# A nanobody against a DUF559 domain-containing protein

The surface this nanobody covers has two neighboring parts: a helix mixing charged and hydrophobic side chains, with the loop leading into it, and a loop-and-helix stretch near the end of the chain. They belong to a DUF559 domain-containing protein from Sphingobacteriaceae. Every complex here is a computer model, and every binding outcome is a prediction drawn from such models.

Target sequence: MAKWGRPGQGKSIVKEIIDKGFIRIGDRFFHPSTAEAKSRLTPKKKRSKINRTGDINDTRNIRNKENHQDAFIRLIKLELDLEVWPEFYFCTERQFRIDYAIPELKIAIEQEGGIWMKGNSGHSSGSGIARDMEKNNLLVEKGWRLIRRQPNEMLSISTLCVIRKALQ

Starting nanobody: EVQLVESGGGLVQAGGSLRLSCAASGSISNSAVMRWYRQAPGKQRELVASILKNGNPDYVDSVKGRFTISRDNAENTLYLQMNSLKPEDTAVYYCWDLEDTRGARDYWGQGTQVTVSS

Structure prediction before any mutation:
């Protein structure tokens, strides 16, 4: 059953083209019968070059979008018709990631797990706090609007309401 | 794959009550969230209530205090208890289920008519 288990890669037009069997090579689309598609599909073990642009063309972001589809991403697509990118690298200066990004609107959604759980240091260490501050400042510099939620409320109506208000 | 079948709709006078049921053909214990939606004639489908996997319910403002969503994982059934019904609650009510899996699939029921007469 060829269901829509994976969302489009940032645009619905791109998803539709790929669903029709066309092969994306770079920024172009080719029918599987063309020489370009056959040439690119021949068995050549190649390491993809990592293109670290900090946007939707970043090869890390493209890979994460394909590999980390989940219920939250599906829910936001259904309710708001927005493409959510998981584990999104948003800048070139550092390798910071956004848990869930809506790049076309510069909305960043971060999960804050374990804020009431004690047991191990980690996030509350001095260096962890400093790193979080650097990340937040860079998000501001790059024009991102940050929404923070606890993991158990990600699928709630309240999370949808917060995102909707950011669309205004 | 899960099939969802709603029942319990009907005609009721304003102020009355109805209990909707949504029977699932498979286990709902792995549902990330289940919901009731409704659609009145000529209007867009709108959310009514949600219940998370952990049982935490949520409601839109227009039904808070009047409607109660619940789920019975052993019976694979979602419920909507509707009290103090108003004519504006008249709609087709739909059950919806979202899987808690990678590549999550969602499923819709066929709907059950609720009509609230004044």

Numbering is sequential along each chain, with no antibody scheme. Each candidate makes one swap in the baseline, the best design so far.

## The contacts at target Ile157 and Glu79

Binder Asp58, in CDR2, rests against target Ile157 and hydrogen-bonds to its backbone. Does D58E make the nanobody bind better? Yes, predicted binding goes up, and this candidate becomes the baseline. Glu58 keeps both contacts and also meets target Ser156, probably because its extra methylene group lets it cover more surface.

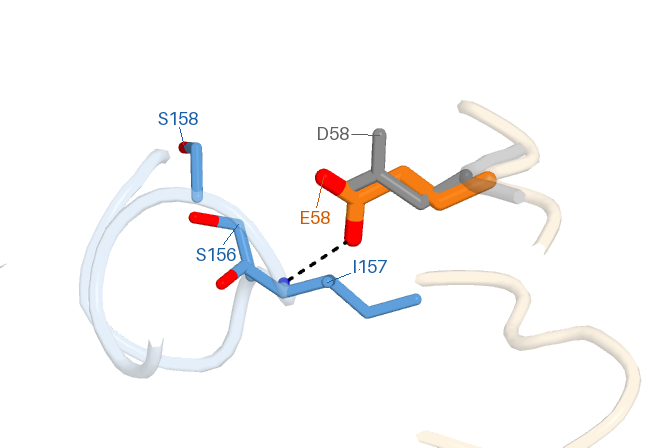
D58E beside target Ser156, Ile157 and Ser158, with the old side chain gray, the new one orange and target residues blue. Here and below, any dashes link polar atoms that lie close in one sampled model; a bond that most other predictions lack is treated as absent in the text.

Binder Arg35, in CDR1, forms a salt bridge with target Glu79. What is the net effect of R35K? A predicted loss in binding, so arginine stays. Lysine only grazes target Leu75, Glu79 and Leu155, and the bridge disappears despite small contact gains nearby. Positive charge alone seems insufficient without arginine's reach and broad guanidinium group.

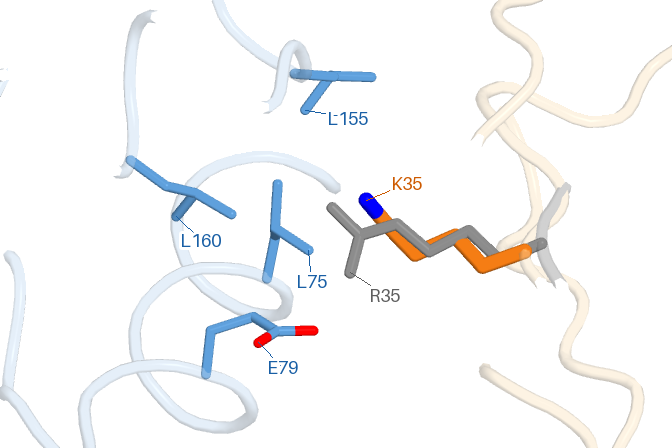
R35K with target Leu75, Glu79, Leu155 and Leu160.

## CDR3 along the target helix

Binder Ala104 lies against target Asp70 and Ala71. Does the A104S candidate hold on more tightly? Seemingly not; its modelled grip stays similar, and alanine is kept. Serine touches the same residues, and its hydroxyl apparently finds nothing useful to do.

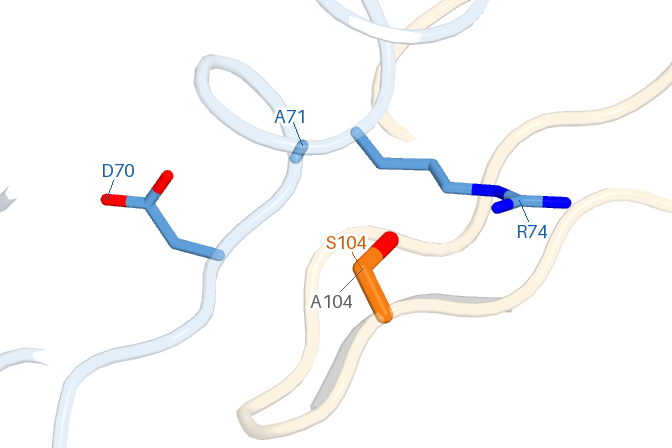
A104S with target Asp70, Ala71 and Arg74.

Binder Gly103 makes a backbone-to-backbone hydrogen bond with target Gln69. Could G103N boost binding? Yes, a boost is predicted, and Asn103 joins the baseline. The asparagine itself hardly reaches Gln69, but binder Arg102 now meets target His68 and bonds backbone to backbone with Gln69 and Asp70. Replacing a flexible glycine may favor a loop shape that presents its neighbor better.

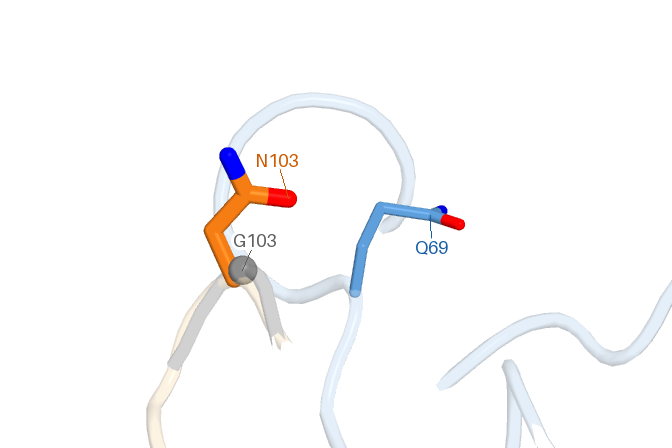
G103N next to target Gln69.

In this baseline, binder Ala104 touches target Asp70 and Ala71 and shares a backbone hydrogen bond with Gln69. Does binding get worse or better with A104G? Worse, the prediction says, so the swap is dropped. Glycine trades those contacts for a backbone bond to target Arg74, while binder Arg102 gains Asn67 but loses His68 and its bond to Gln69. The methyl group may help support this particular loop arrangement.

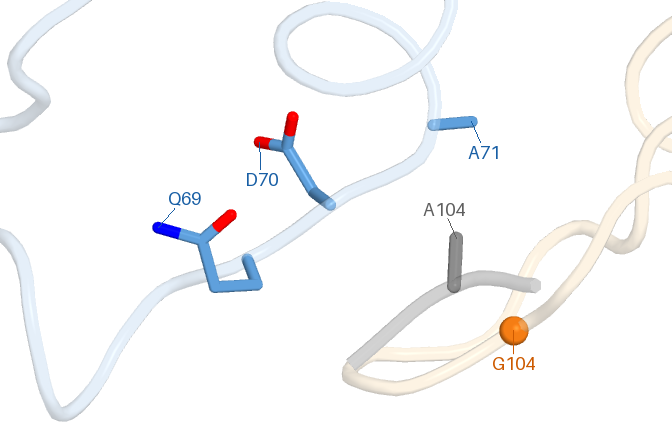
A104G with target Gln69, Asp70 and Ala71.

Binder Leu98 sits against target Ala71 and Arg74. Does L98F improve binding? Yes, computed binding rises, and Phe98 is carried forward. The ring also reaches target Leu75 and Leu78, plausibly covering the helix's hydrophobic face more fully.

The nanobody shifts as well. Its Thr101 bonds to the backbone of target Ala71, and its Arg102 bonds to the backbone of Glu66 and leans on Gln69. Among the losses are binder Tyr37's hydrogen bond to Glu79 and binder Trp96's packing on Leu78.

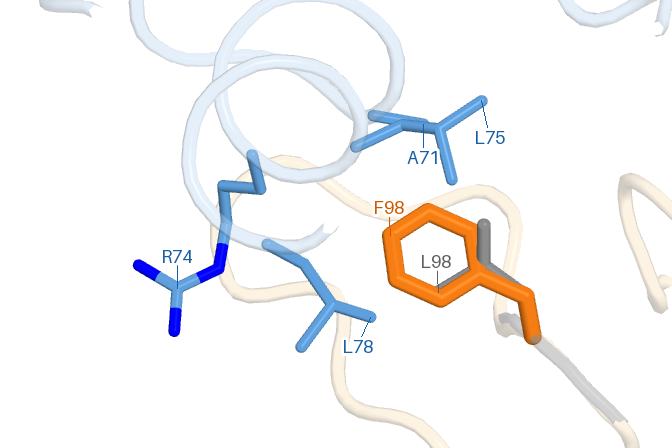
L98F with target Ala71, Arg74, Leu75 and Leu78, the old binder overlaid on the new pose.

Binder Ala104 now touches target Ala71 and Arg74, bonding to the latter through its own backbone. What does A104Q do on balance? It gives a net loss in predicted binding and is set aside. Glutamine adds contact with target Asp70, but the nanobody moves, and binder Thr101 and Arg102 lose the contacts they just gained. A long side chain here probably displaces the loop.

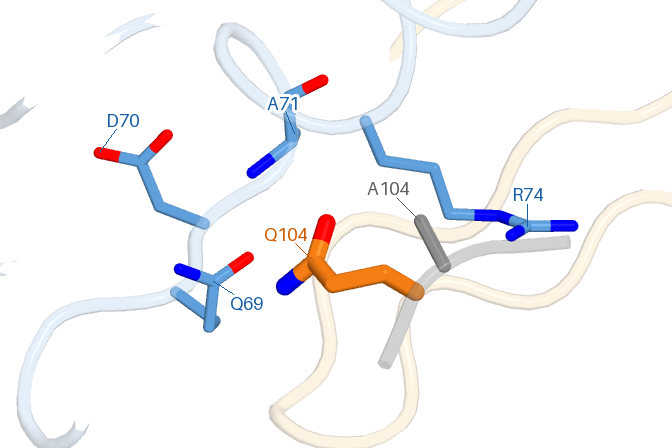
Position 104 in A104Q, with target Gln69, Asp70, Ala71 and Arg74.

## Across the three binding loops

Binder Glu58 lies on target Ser156 and Ile157 and now hydrogen-bonds to the backbones of Ile157 and Ser158. Does the E58P candidate grip more tightly? Seemingly not; its modelled grip loosens greatly, and glutamate remains. Proline makes no lasting contact, the pose changes, and binder Thr101 and Arg102 lose contacts too. Proline cannot replace the carboxylate's hydrogen bonds, and its ring may also strain the backbone.

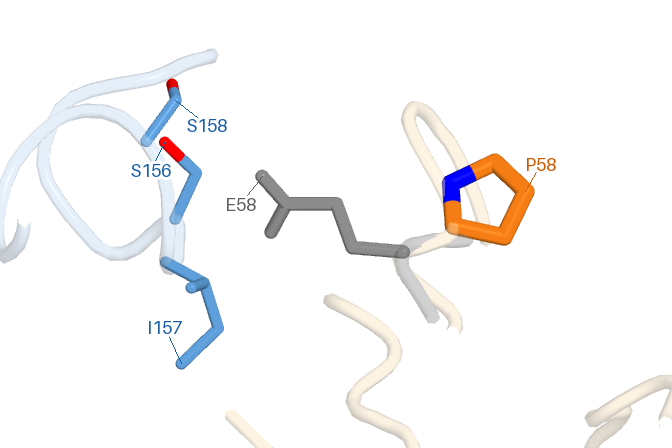
E58P with target Ser156, Ile157 and Ser158.

Binder Arg35 retains its salt bridge to target Glu79 and also rests on Ile157. Could R35G strengthen binding? No, it is expected to weaken it severely, and the baseline stands. This candidate has no reliably modelled placement on the target. Glycine presumably removes a link between the two parts of the site, consistent with the milder loss from lysine.

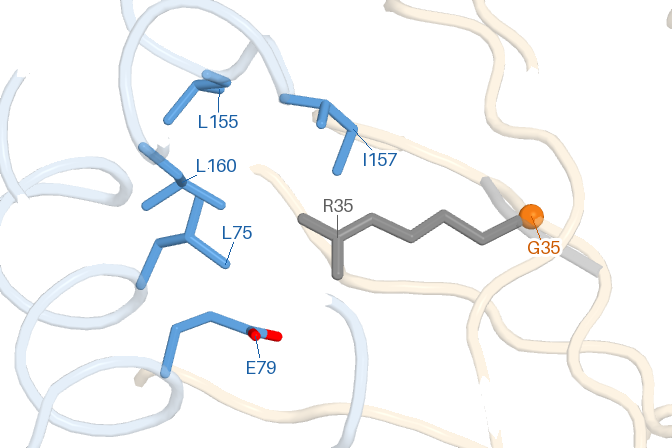
The R35G variant overlaid on the earlier design's pose, with target Leu75, Glu79, Leu155, Ile157 and Leu160.

With Phe98 in place, binder Ala104 still lies on target Ala71 and Arg74. Is binding worse or better with A104G in this setting? Most likely neither, by the prediction, and alanine is retained. Glycine keeps the backbone bond to Arg74, and the backbones of binder Glu99, Thr101 and Arg102 now bond to that arginine too. These may offset the lost packing and Thr101's lost bond to Ala71. The same swap can thus fare differently once its surroundings change.

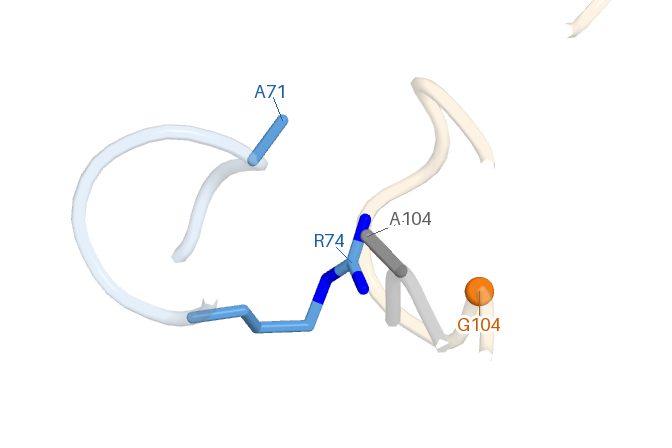
A104G with target Ala71 and Arg74.

## Around target Leu75, Leu155 and Ile157

Binder Val33, in CDR1, only brushes target Leu155. Does V33G make binding better? No, predicted binding falls steeply, so valine stays. Glycine has no stable contact, and the nanobody shifts: its Ser50 leaves target Ile157, its Leu52 leaves Ser156, and its Glu58 loses the bond to Ser158. Despite some gains elsewhere, this suggests that valine helps position CDR2.

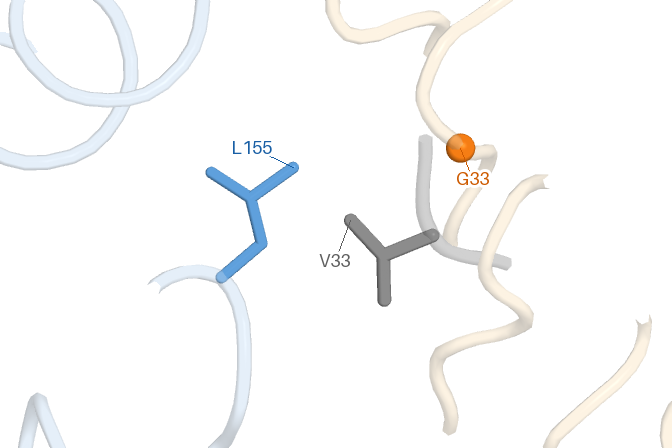
V33G near target Leu155.

Binder Leu52, in CDR2, nestles against target Leu155 and Ser156. What is the net effect of L52Y? A large predicted loss, and the swap is discarded. The modelling finds no convincing pose, so there are no new contacts to interpret. A long, rigid ring may simply not fit where leucine does.

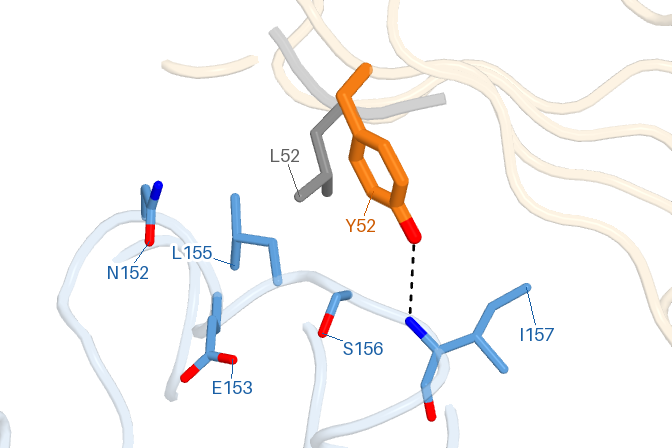
L52Y with target Asn152, Glu153, Leu155, Ser156 and Ile157.

Binder Trp96, in CDR3, makes only light contact with target Leu75, Leu78 and Glu79. Does the W96F candidate hold on more tightly? Apparently not; its computed grip is far looser, so tryptophan is kept. Phenylalanine does settle onto both leucines, but the pose moves and binder Thr101 and Arg102 lose contacts. Tryptophan's bulk may set the angle at which the nanobody sits.

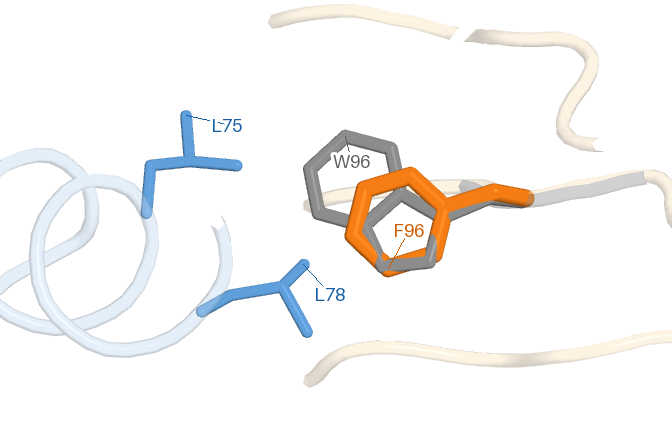
W96F with target Leu75 and Leu78, the old binder overlaid on the new pose.

Binder Ala32, in CDR1, just skims target Leu155. Could A32L boost binding? No, a sharp drop is predicted, and the baseline is unchanged. Leucine presses onto Leu155, but in the shifted pose binder Phe98 leaves target Leu78, Thr101 loses its bond to Ala71, and Arg102 loses its bond to Glu66. The added bulk may lever CDR3 out of place.

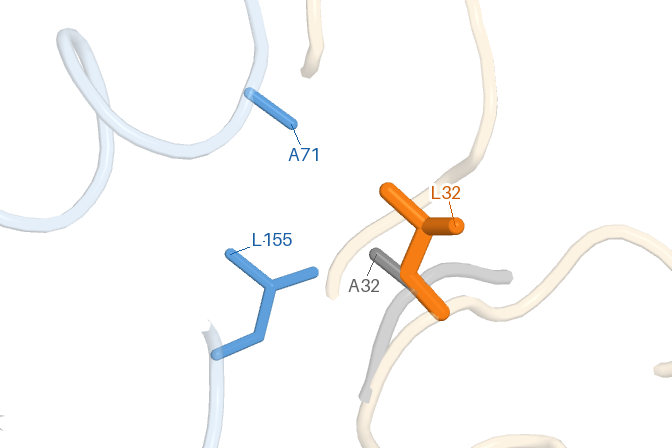
A32L with target Ala71 and Leu155.

Binder Val33 still has only its faint contact with target Leu155. Does binding get worse or better with V33I? Worse, according to the model, so valine remains. Isoleucine reaches both target Leu75 and Leu155, yet the nanobody moves and its Thr101 loses the bond to Ala71. Taken with the glycine result, this suggests a spacer for which valine is about the right size.

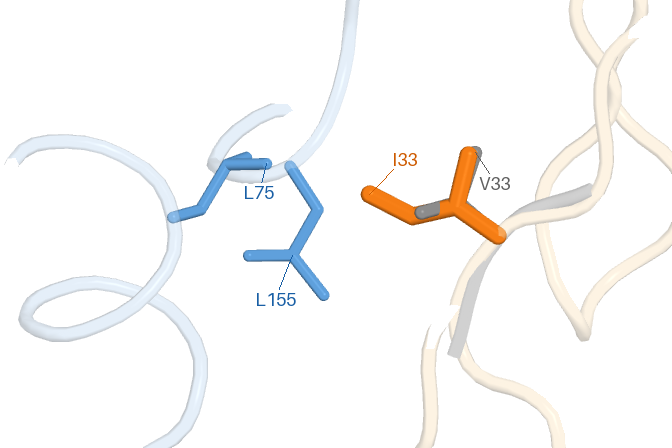
V33I with target Leu75 and Leu155, the old binder overlaid on the new pose.

Binder Glu58 covers target Ser156 and Ile157 and bonds to the backbones of Ile157 and Ser158. Does E58F make the nanobody bind better? No, predicted binding is much worse, and glutamate stays. The ring touches only Ile157, while binder Thr101 loses its bond to Ala71 and Arg102 leaves Gln69. Like proline, phenylalanine has no side-chain acceptor for backbone NH groups, which likely explains much of the loss.

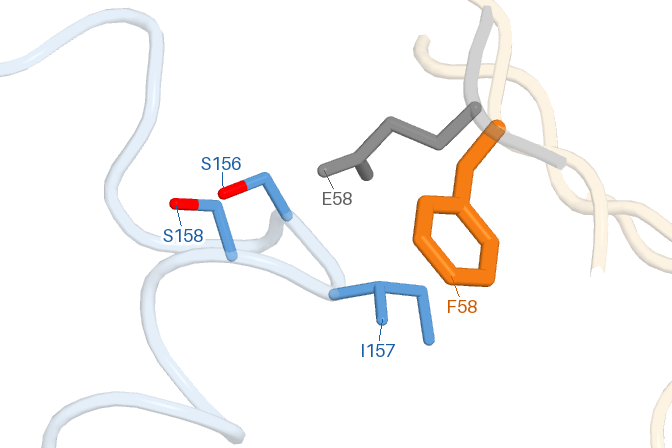
E58F with target Ser156, Ile157 and Ser158.

## What this target wants from a binder

The best design combines D58E, G103N and L98F and is predicted to bind far better than the starting nanobody, with a confidently modelled interface.

Final sequence: EVQLVESGGGLVQAGGSLRLSCAASGSISNSAVMRWYRQAPGKQRELVASILKNGNPEYVDSVKGRFTISRDNAENTLYLQMNSLKPEDTAVYYCWDFEDTRNARDYWGQGTQVTVSS

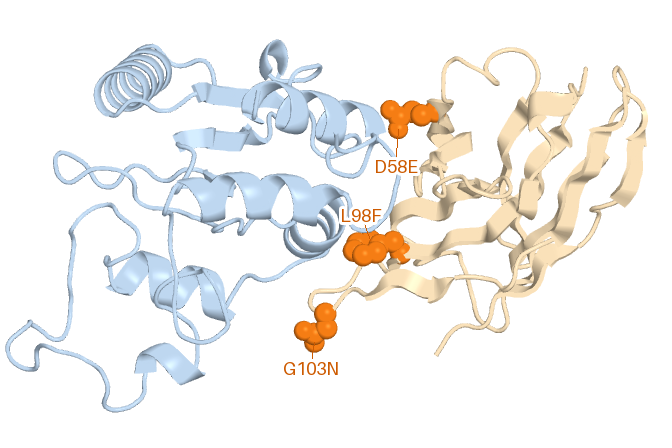
The whole final complex, with the target pale blue, the binder pale orange and side chains that differ from the start as orange spheres.

On the target helix, the predictions favor an aromatic ring at binder position 98, spanning Ala71, Arg74, Leu75 and Leu78, and arginine at 35 to pair with Glu79. Around target Leu155 to Ser158, they favor glutamate at binder position 58 for backbone hydrogen bonds and leucine at 52 for packing. Binder Leu47 and Ser50 also cover Ile157, though neither is varied here.

In CDR3, they favor asparagine over glycine at 103, a small residue such as alanine at 104, and a loop shape that lets binder Thr101 and Arg102 bond to the target backbone at Ala71, Glu66 and Asn67.

They disfavor replacing the polar anchors at binder positions 35 and 58 with residues that cannot make the same bonds, adding bulk at 32, 33, 52 or 104, and shrinking Val33 or Trp96. In these models, a residue with little target contact can still matter greatly, and extra local packing often comes at the cost of hydrogen bonds elsewhere.